Client: The target is a bacterial YlbF family regulator, possibly a single domain of it: MKLLKLKTKDPEQASTLLQEAISNELKLIQTGIDQLQAEIRTFEQKYRQSSKEFFRKYQQGKAGDQSDFIDWAGLYQLLLDLRQESLQLKEIEICN

The starting binder is a nanobody, numbered sequentially along its chain: QVQLVETGGGLVQAGGSLRLSCAASGNISSIQYMGWFRQAPGKQRELVAAISRSGRPFYADSVKGRFTISRDNTKGSVYLQMNSLKPEDTAVYYCAAFEASGPGGFRIYWGRGTQVTVSS

This is the structural model for those sequences.
């Protein structure tokens, strides 16, 4: 865990504002994650295959040639990015 | 209901720069993320960068520090500034828009793509 140094005239107010901003952003990210997961589940049901397995094959060029695989892969890649960002935001500790 | 039009591709020497633009039209009010994917010859389409409605960017590791994504919510446009270009950046670049509408509704719209070629 490394420290980030910030300059402000009012550290207590800045801490409160940052905590609120992080919390609000996590809520938006989680809404996006939930909606992506719901759409991705429709692909998993349609093709009877987990997205993790599909994406591994897709990256290797072995998933096949269905016209909506590009959509499935695109949605899944965004989901992975949002999950990573959610984890990174949750790991921020504001020390006061 | 969303149409995406890319511009700004072309031929550039290694070390050079290009700026891609994408204009979204139609019913864009539910677009939560916009971004750029690329597909190199013989490879699959991969996410390069995306940006949320609030302006928070995401980058593939291979482009961090070299590419900058930005978004103009008023125009419904997204931009990709590509600096320090390398031959491995050669690909067709596709604009993408991610629409979240209703419960369980999340869709991706694709542009037709613009070619970026980086010569050595």
């Amino acid at each position: 865990m490394k420290l980030l140094k910030l300059k402000t005239k009012d550290p207590e107010q800045a801490s409160t504002l940052l905590q609120e901003a992080i919390s609000n952003e996590l809520k938006l990210i989680q809404t996006g994650i939930d909606q992506l997961q719901a759409e991705i589940r429709t692909f998993e049901q349609k093709y009877r295959q987990s997205s993790k397995e599909f994406f591994r094959k897709y990256q290797q060029g072995k998933a096949g040639d269905q016209s909506d695989f590009i959509d499935w892969a695109g949605l899944y890649q965004l989901l992975l990015d949002l999950r990573q960002e959610s984890l990174q935001l949750k790991e921020i500790e504001i020390c006061n | 209901q969303v149409q995406l039009v890319e511009t700004g591709g072309g031929l550039v020497q290694a070390g050079g720069s290009l700026r891609l633009s994408c204009a979204a039209s139609g019913n864009i009010s539910s677009i939560q993320y916009m971004g750029w994917f690329r597909q190199a010859p013989g490879k699959q389409r991969e996410l390069v960068a995306a940006i949320s409605r609030s302006g928070r960017p995401f980058y593939a590791d291979s482009v961090k520090g070299r590419f900058t994504i930005s978004r103009d919510n008023t125009k419904g446009s997204v931009y990709l500034q590509m600096n320090s270009l390398k031959p491995e950046d050669t690909a067709v670049y596709y604009c993408a828009a991610f629409e979240a509408s209703g419960p369980g509704g999340f869709r991706i719209y694709w542009g037709r793509g613009t070619q970026v070629t980086v010569s050595s």

Where do they meet?

Consultant: On a mostly helical target surface, where Leu36, Leu75, Leu78 and Leu82 lie among polar residues such as Glu25, Gln35, Gln77 and Glu85. None of these binders has been made or assayed, so structures and outcomes alike are predictions. Each variant is compared with the reference, the best design so far.

Client: The binder's Tyr33, in CDR1, rests on target Leu78 and Leu82. Is Y33T likely to reinforce the interaction?

Consultant: No, it likely undermines it severely. No reliable pose emerges. Threonine is probably too short to cover those leucines.

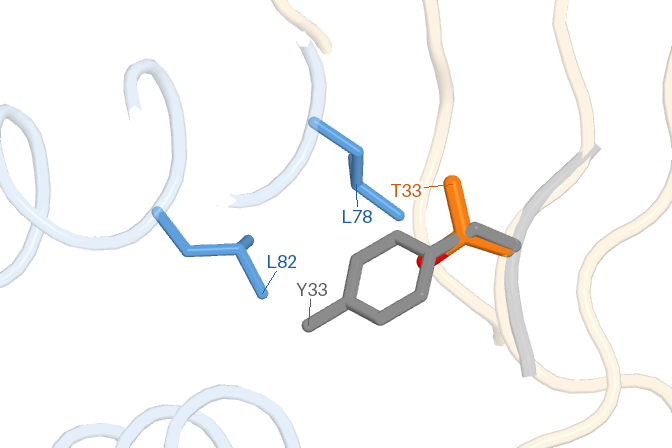
Y33T laid onto the reference pose by target Leu78 and Leu82, with the old side chain gray, the new one orange and target residues blue. These views use one predicted model apiece and draw its polar contacts as dashes; the description keeps to bonds found in a majority of the models.

Client: Ala100, in CDR3, grazes target Gln35. Does A100T make a weaker binder?

Consultant: Yes, weaker, by prediction. Thr100 presses on Gln35 and binder Arg56 reaches target Leu89, but binder Phe58 loses target Leu82 and Glu85. The extra bulk may shift the nanobody.

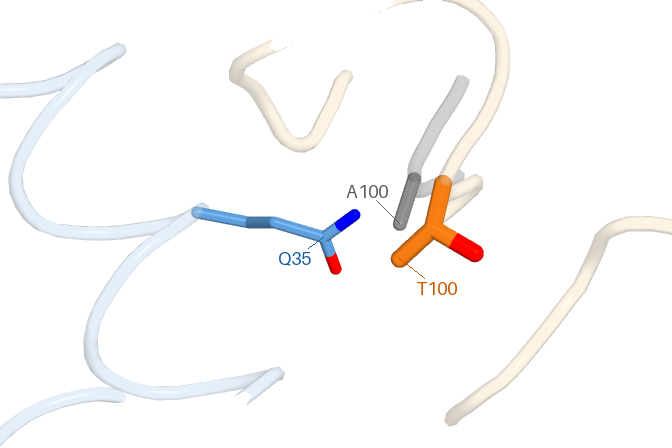
A100T beside target Gln35.

Client: Phe106, also in CDR3, lies against target Gln35, Leu36 and Glu39. Is the F106E variant going to bind worse?

Consultant: Yes, far worse, the prediction says, with no convincing placement on the target. A carboxylate is presumably unwelcome against a leucine and near another glutamate.

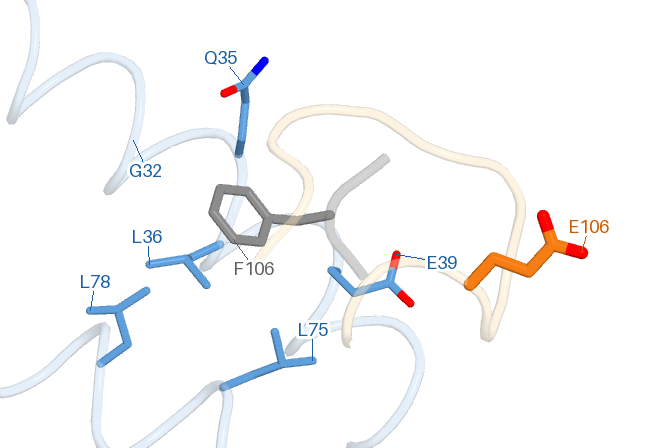
F106E laid onto the reference pose near target Gln35, Leu36 and Glu39.

Client: Gly102, in the same loop, just brushes target Gln35. Rate G102H as positive, negative or null for affinity.

Consultant: Null, most likely. His102 finds no lasting contact, so it probably faces solvent.

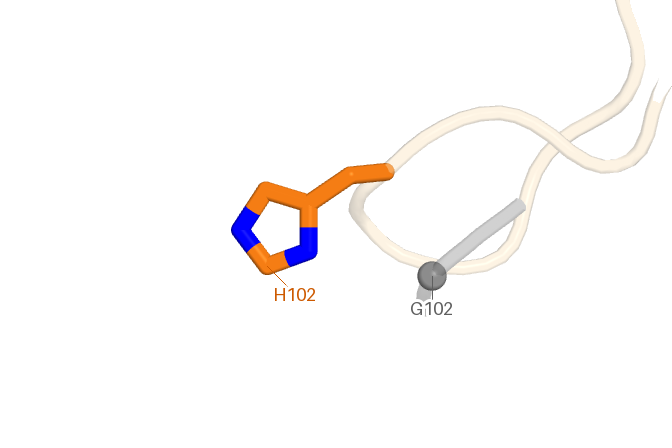
G102H, with no target residue close enough to draw.

Client: Back to Tyr33, over target Leu78 and Leu82. Tighter or looser binding after Y33R?

Consultant: Much looser, as modelled, and the pose is uncertain. Arginine has the length threonine lacks, so reach alone seems insufficient. The leucines probably favor a broad, uncharged ring.

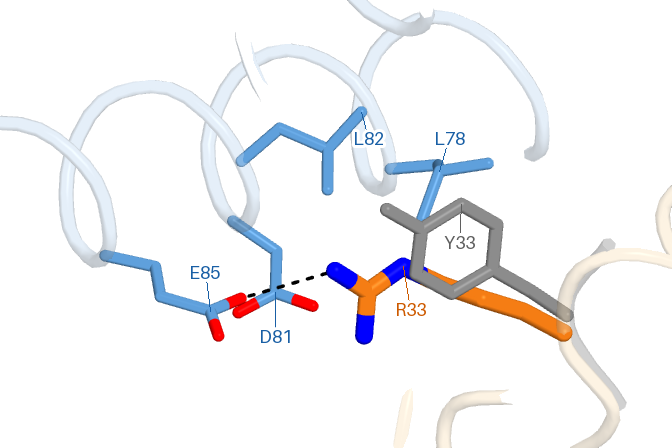
Y33R near target Leu78, Asp81, Leu82 and Glu85.

Client: Phe98, in CDR3, sits on target Leu75 and Leu78. Is F98M likely to strengthen the interaction?

Consultant: No, it likely weakens it greatly, leaving no dependable pose. Methionine is hydrophobic too, but its flexible chain may not fill the space as a rigid ring does.

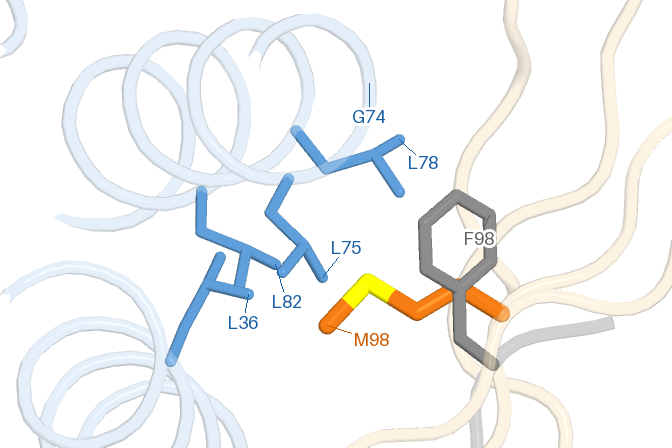
F98M among target Leu36, Leu75 and Leu78.

Client: Does A100L, replacing the alanine that skims target Gln35, weaken binding?

Consultant: Yes, it is predicted to. Leu100 meets target Gln35 and Leu36, while binder Phe106 loses both. Binder Phe98 trades target Leu75 for Gly74, and binder Leu47 picks up target Asp81. The leucine seems to gain contacts by displacing its neighbors.

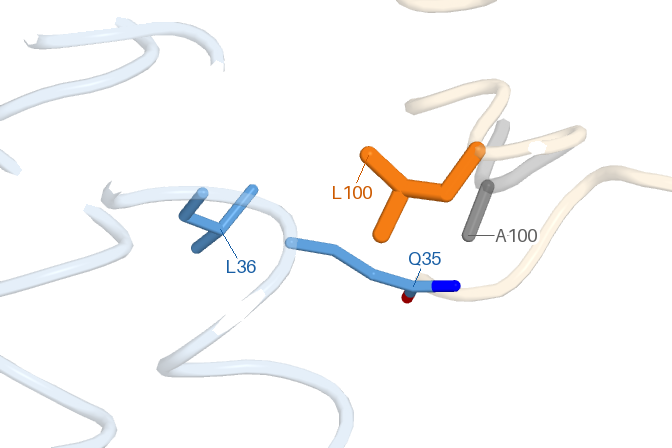
A100L beside target Gln35 and Leu36.

Client: Phe58, in CDR2, touches target Leu82 and Glu85. Will the F58Y variant bind worse?

Consultant: No, about equally, by prediction. Tyr58 keeps those contacts and adds target Asp81. The ring probably does the same job with or without a hydroxyl.

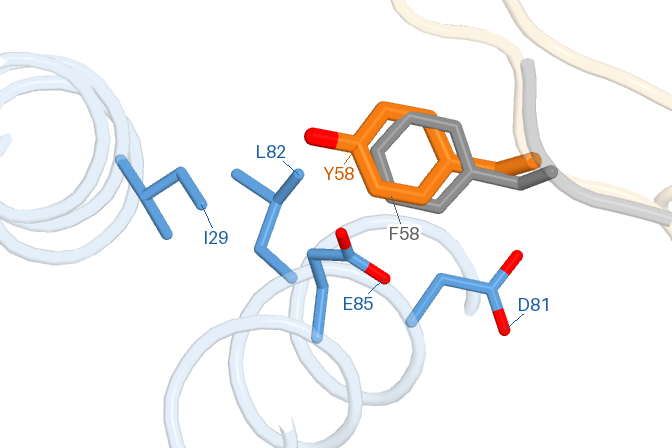
F58Y near target Asp81, Leu82 and Glu85.

Client: Take Ala100 again, at the edge of target Gln35. Is A100I positive, negative or null?

Consultant: Strongly negative, most likely. Ile100 leans on Gln35, but binder Phe106 loses that residue and binder Phe98 loses target Leu75. Space seems tight, and a bulky side chain branching near the backbone may be especially awkward.

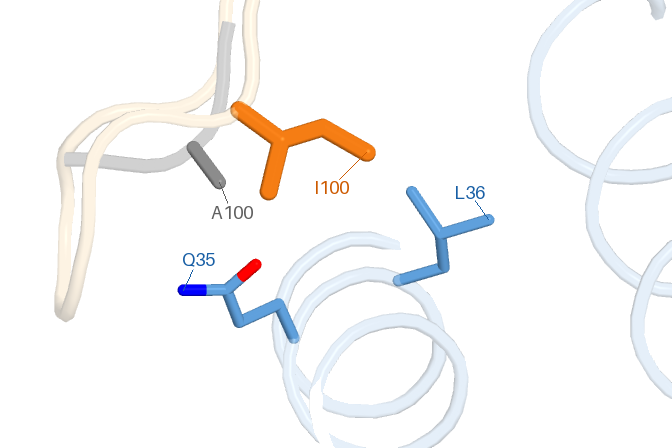
A100I beside target Gln35 and Leu36.

Client: Arg56, in CDR2, lies against target Glu25 and Glu85 and forms salt bridges with both. Tighter or looser after R56F?

Consultant: Tighter, as computed, so this becomes the reference. Phe56 rests on the same glutamates without the salt bridges. Exposed charge pairs often gain little over hydration, and a ring can cover the glutamates' methylene groups, though the contacts alone don't explain the improvement.

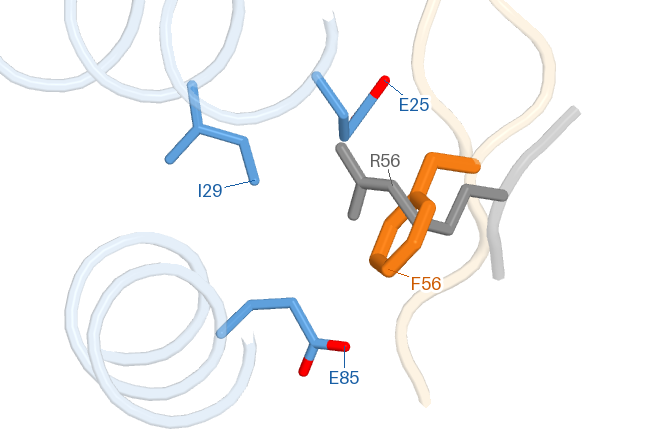
R56F near target Glu25, Ile29 and Glu85.

Client: With Phe56 in place, Ala100 still only grazes target Gln35. Is A100L likely to reinforce the interaction now?

Consultant: No, it likely undermines it here too. Leu100 again touches target Gln35 and Leu36. Binder Phe106 gives up Gln35 for target Glu39 and Leu75, while binder Ile108 and Trp110 lose target Gly74. Crowding remains the plausible cause.

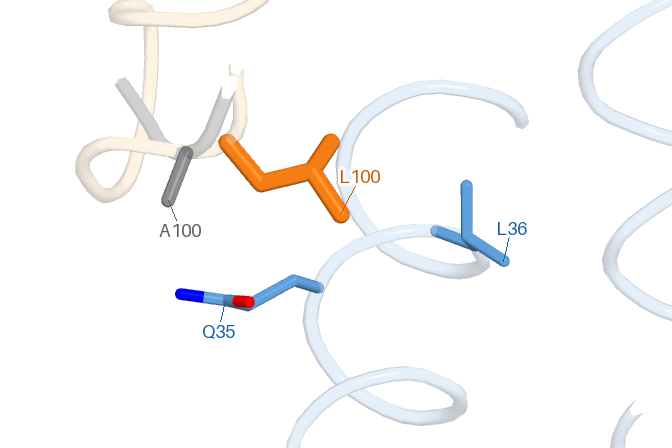
A100L in the Phe56 design, beside target Gln35 and Leu36.

Client: Ser54, in CDR2, hydrogen-bonds to target Glu25. Does S54D make a weaker binder?

Consultant: No, predicted binding is essentially unchanged. Asp54 loses the bond and puts a negative charge near Glu25. The contacts don't explain that tolerance, although water may screen the repulsion.

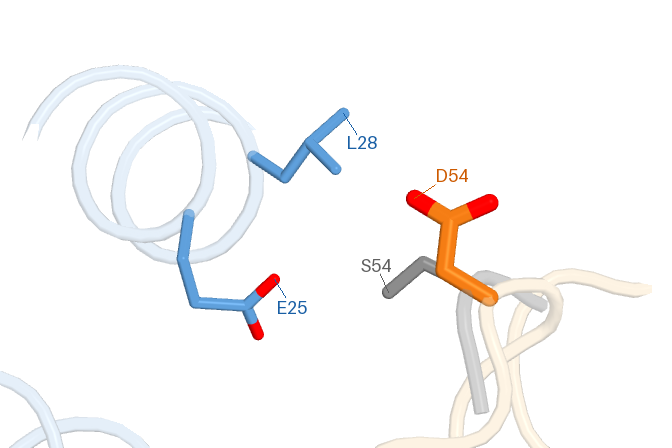
S54D near target Glu25 and Leu28.

Client: In the present reference, Phe106 contacts target Gly32, Gln35 and Leu36. Is the F106L variant going to bind worse?

Consultant: No, better, according to the prediction, and it is carried forward alongside Phe56. Leu106 stays against Gln35 and Leu36, and its backbone hydrogen-bonds to the backbone of Gln35. Unlike glutamate, leucine keeps the spot nonpolar, and its smaller size may let the loop settle closer.

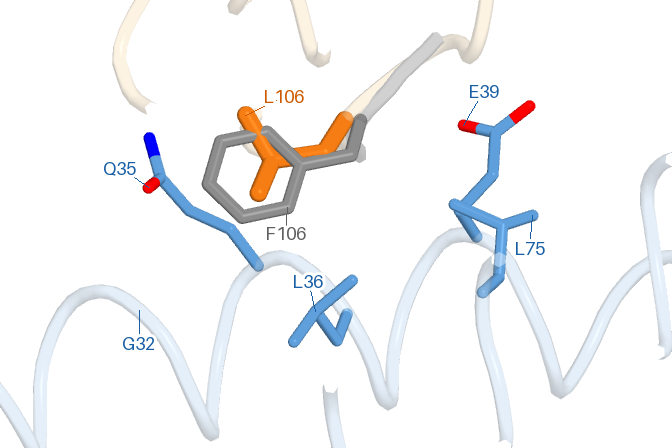
F106L near target Gly32, Gln35 and Leu36.

Client: Phe58 now touches target Asp81, Leu82 and Glu85. How do you rate F58L for affinity?

Consultant: Null, most likely. Leu58 retains Leu82 and Glu85, and binder Leu47 takes up Asp81. With tyrosine also tolerated, a sizeable hydrophobic group seems enough.

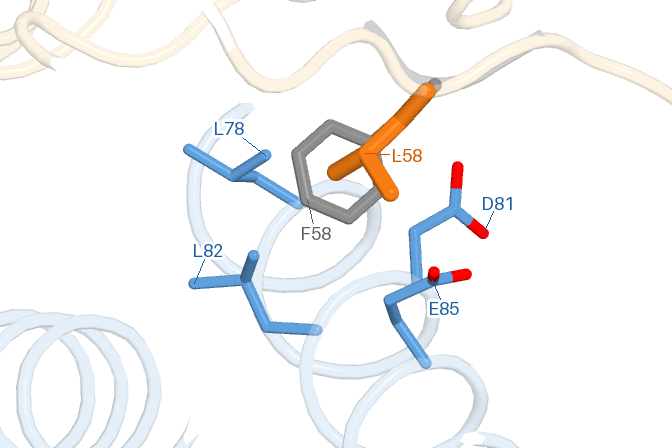
F58L near target Asp81, Leu82 and Glu85.

Client: Gly105, in CDR3, makes glancing contact with target Gln35, Ala38 and Glu39. Tighter or looser after G105R?

Consultant: Neither, really, as modelled. Arg105 lies along Ala38 and Glu39 but forms no salt bridge. This edge may be too exposed for the contact to matter.

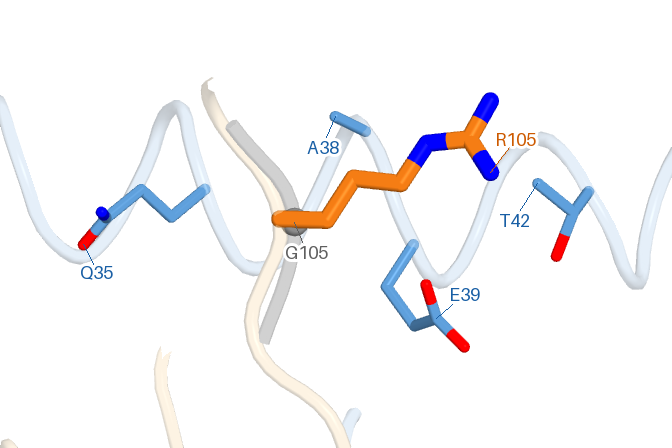
G105R near target Gln35, Ala38 and Glu39.

Client: Phe56 rests on target Glu25 and Glu85. Is F56I likely to reinforce the interaction?

Consultant: No, it likely leaves it as is. Ile56 keeps only Glu25, which suggests that nonpolar bulk matters more here than a ring or the Glu85 contact. The reference stays.

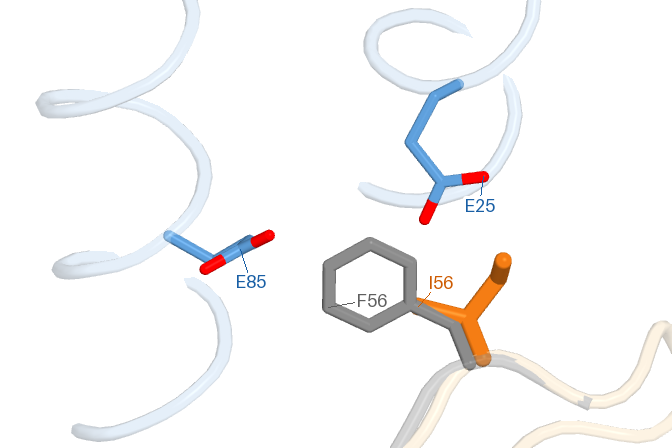
F56I near target Glu25 and Glu85.

Client: Which design comes out best overall?

Consultant: R56F/F106L, which has a confidently modelled interface and is predicted to bind far better than the start: QVQLVETGGGLVQAGGSLRLSCAASGNISSIQYMGWFRQAPGKQRELVAAISRSGFPFYADSVKGRFTISRDNTKGSVYLQMNSLKPEDTAVYYCAAFEASGPGGLRIYWGRGTQVTVSS

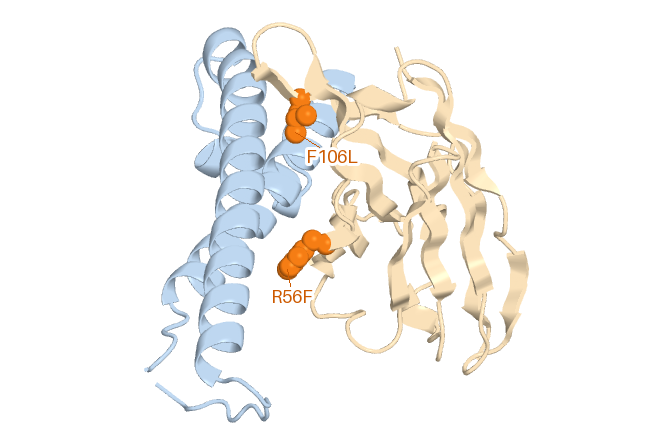
The final complex, target pale blue and binder pale orange, with the side chains changed from the start as orange spheres.

Client: So what does this target want from a binder?

Consultant: The predictions favor aromatic rings at binder positions 33 and 98, covering target Leu75, Leu78 and Leu82. They prefer leucine at 106, against target Gln35 and Leu36, and phenylalanine or isoleucine over arginine at 56, despite the acidic neighbors. Position 58 accepts phenylalanine, tyrosine or leucine.

Binder Ile108 and the framework residues Phe37, Gln44, Arg45, Leu47 and Trp110 complete the interface, around target Tyr58, Ile70, Asp71, Gly74 and Gln77. They are never varied, so their preferences are unknown.

The replacements at binder positions 54, 102 and 105 make little predicted difference. The predictions argue against enlarging Ala100, giving up the ring at 33 or 98, and placing charge against the target's leucines from 33 or 106.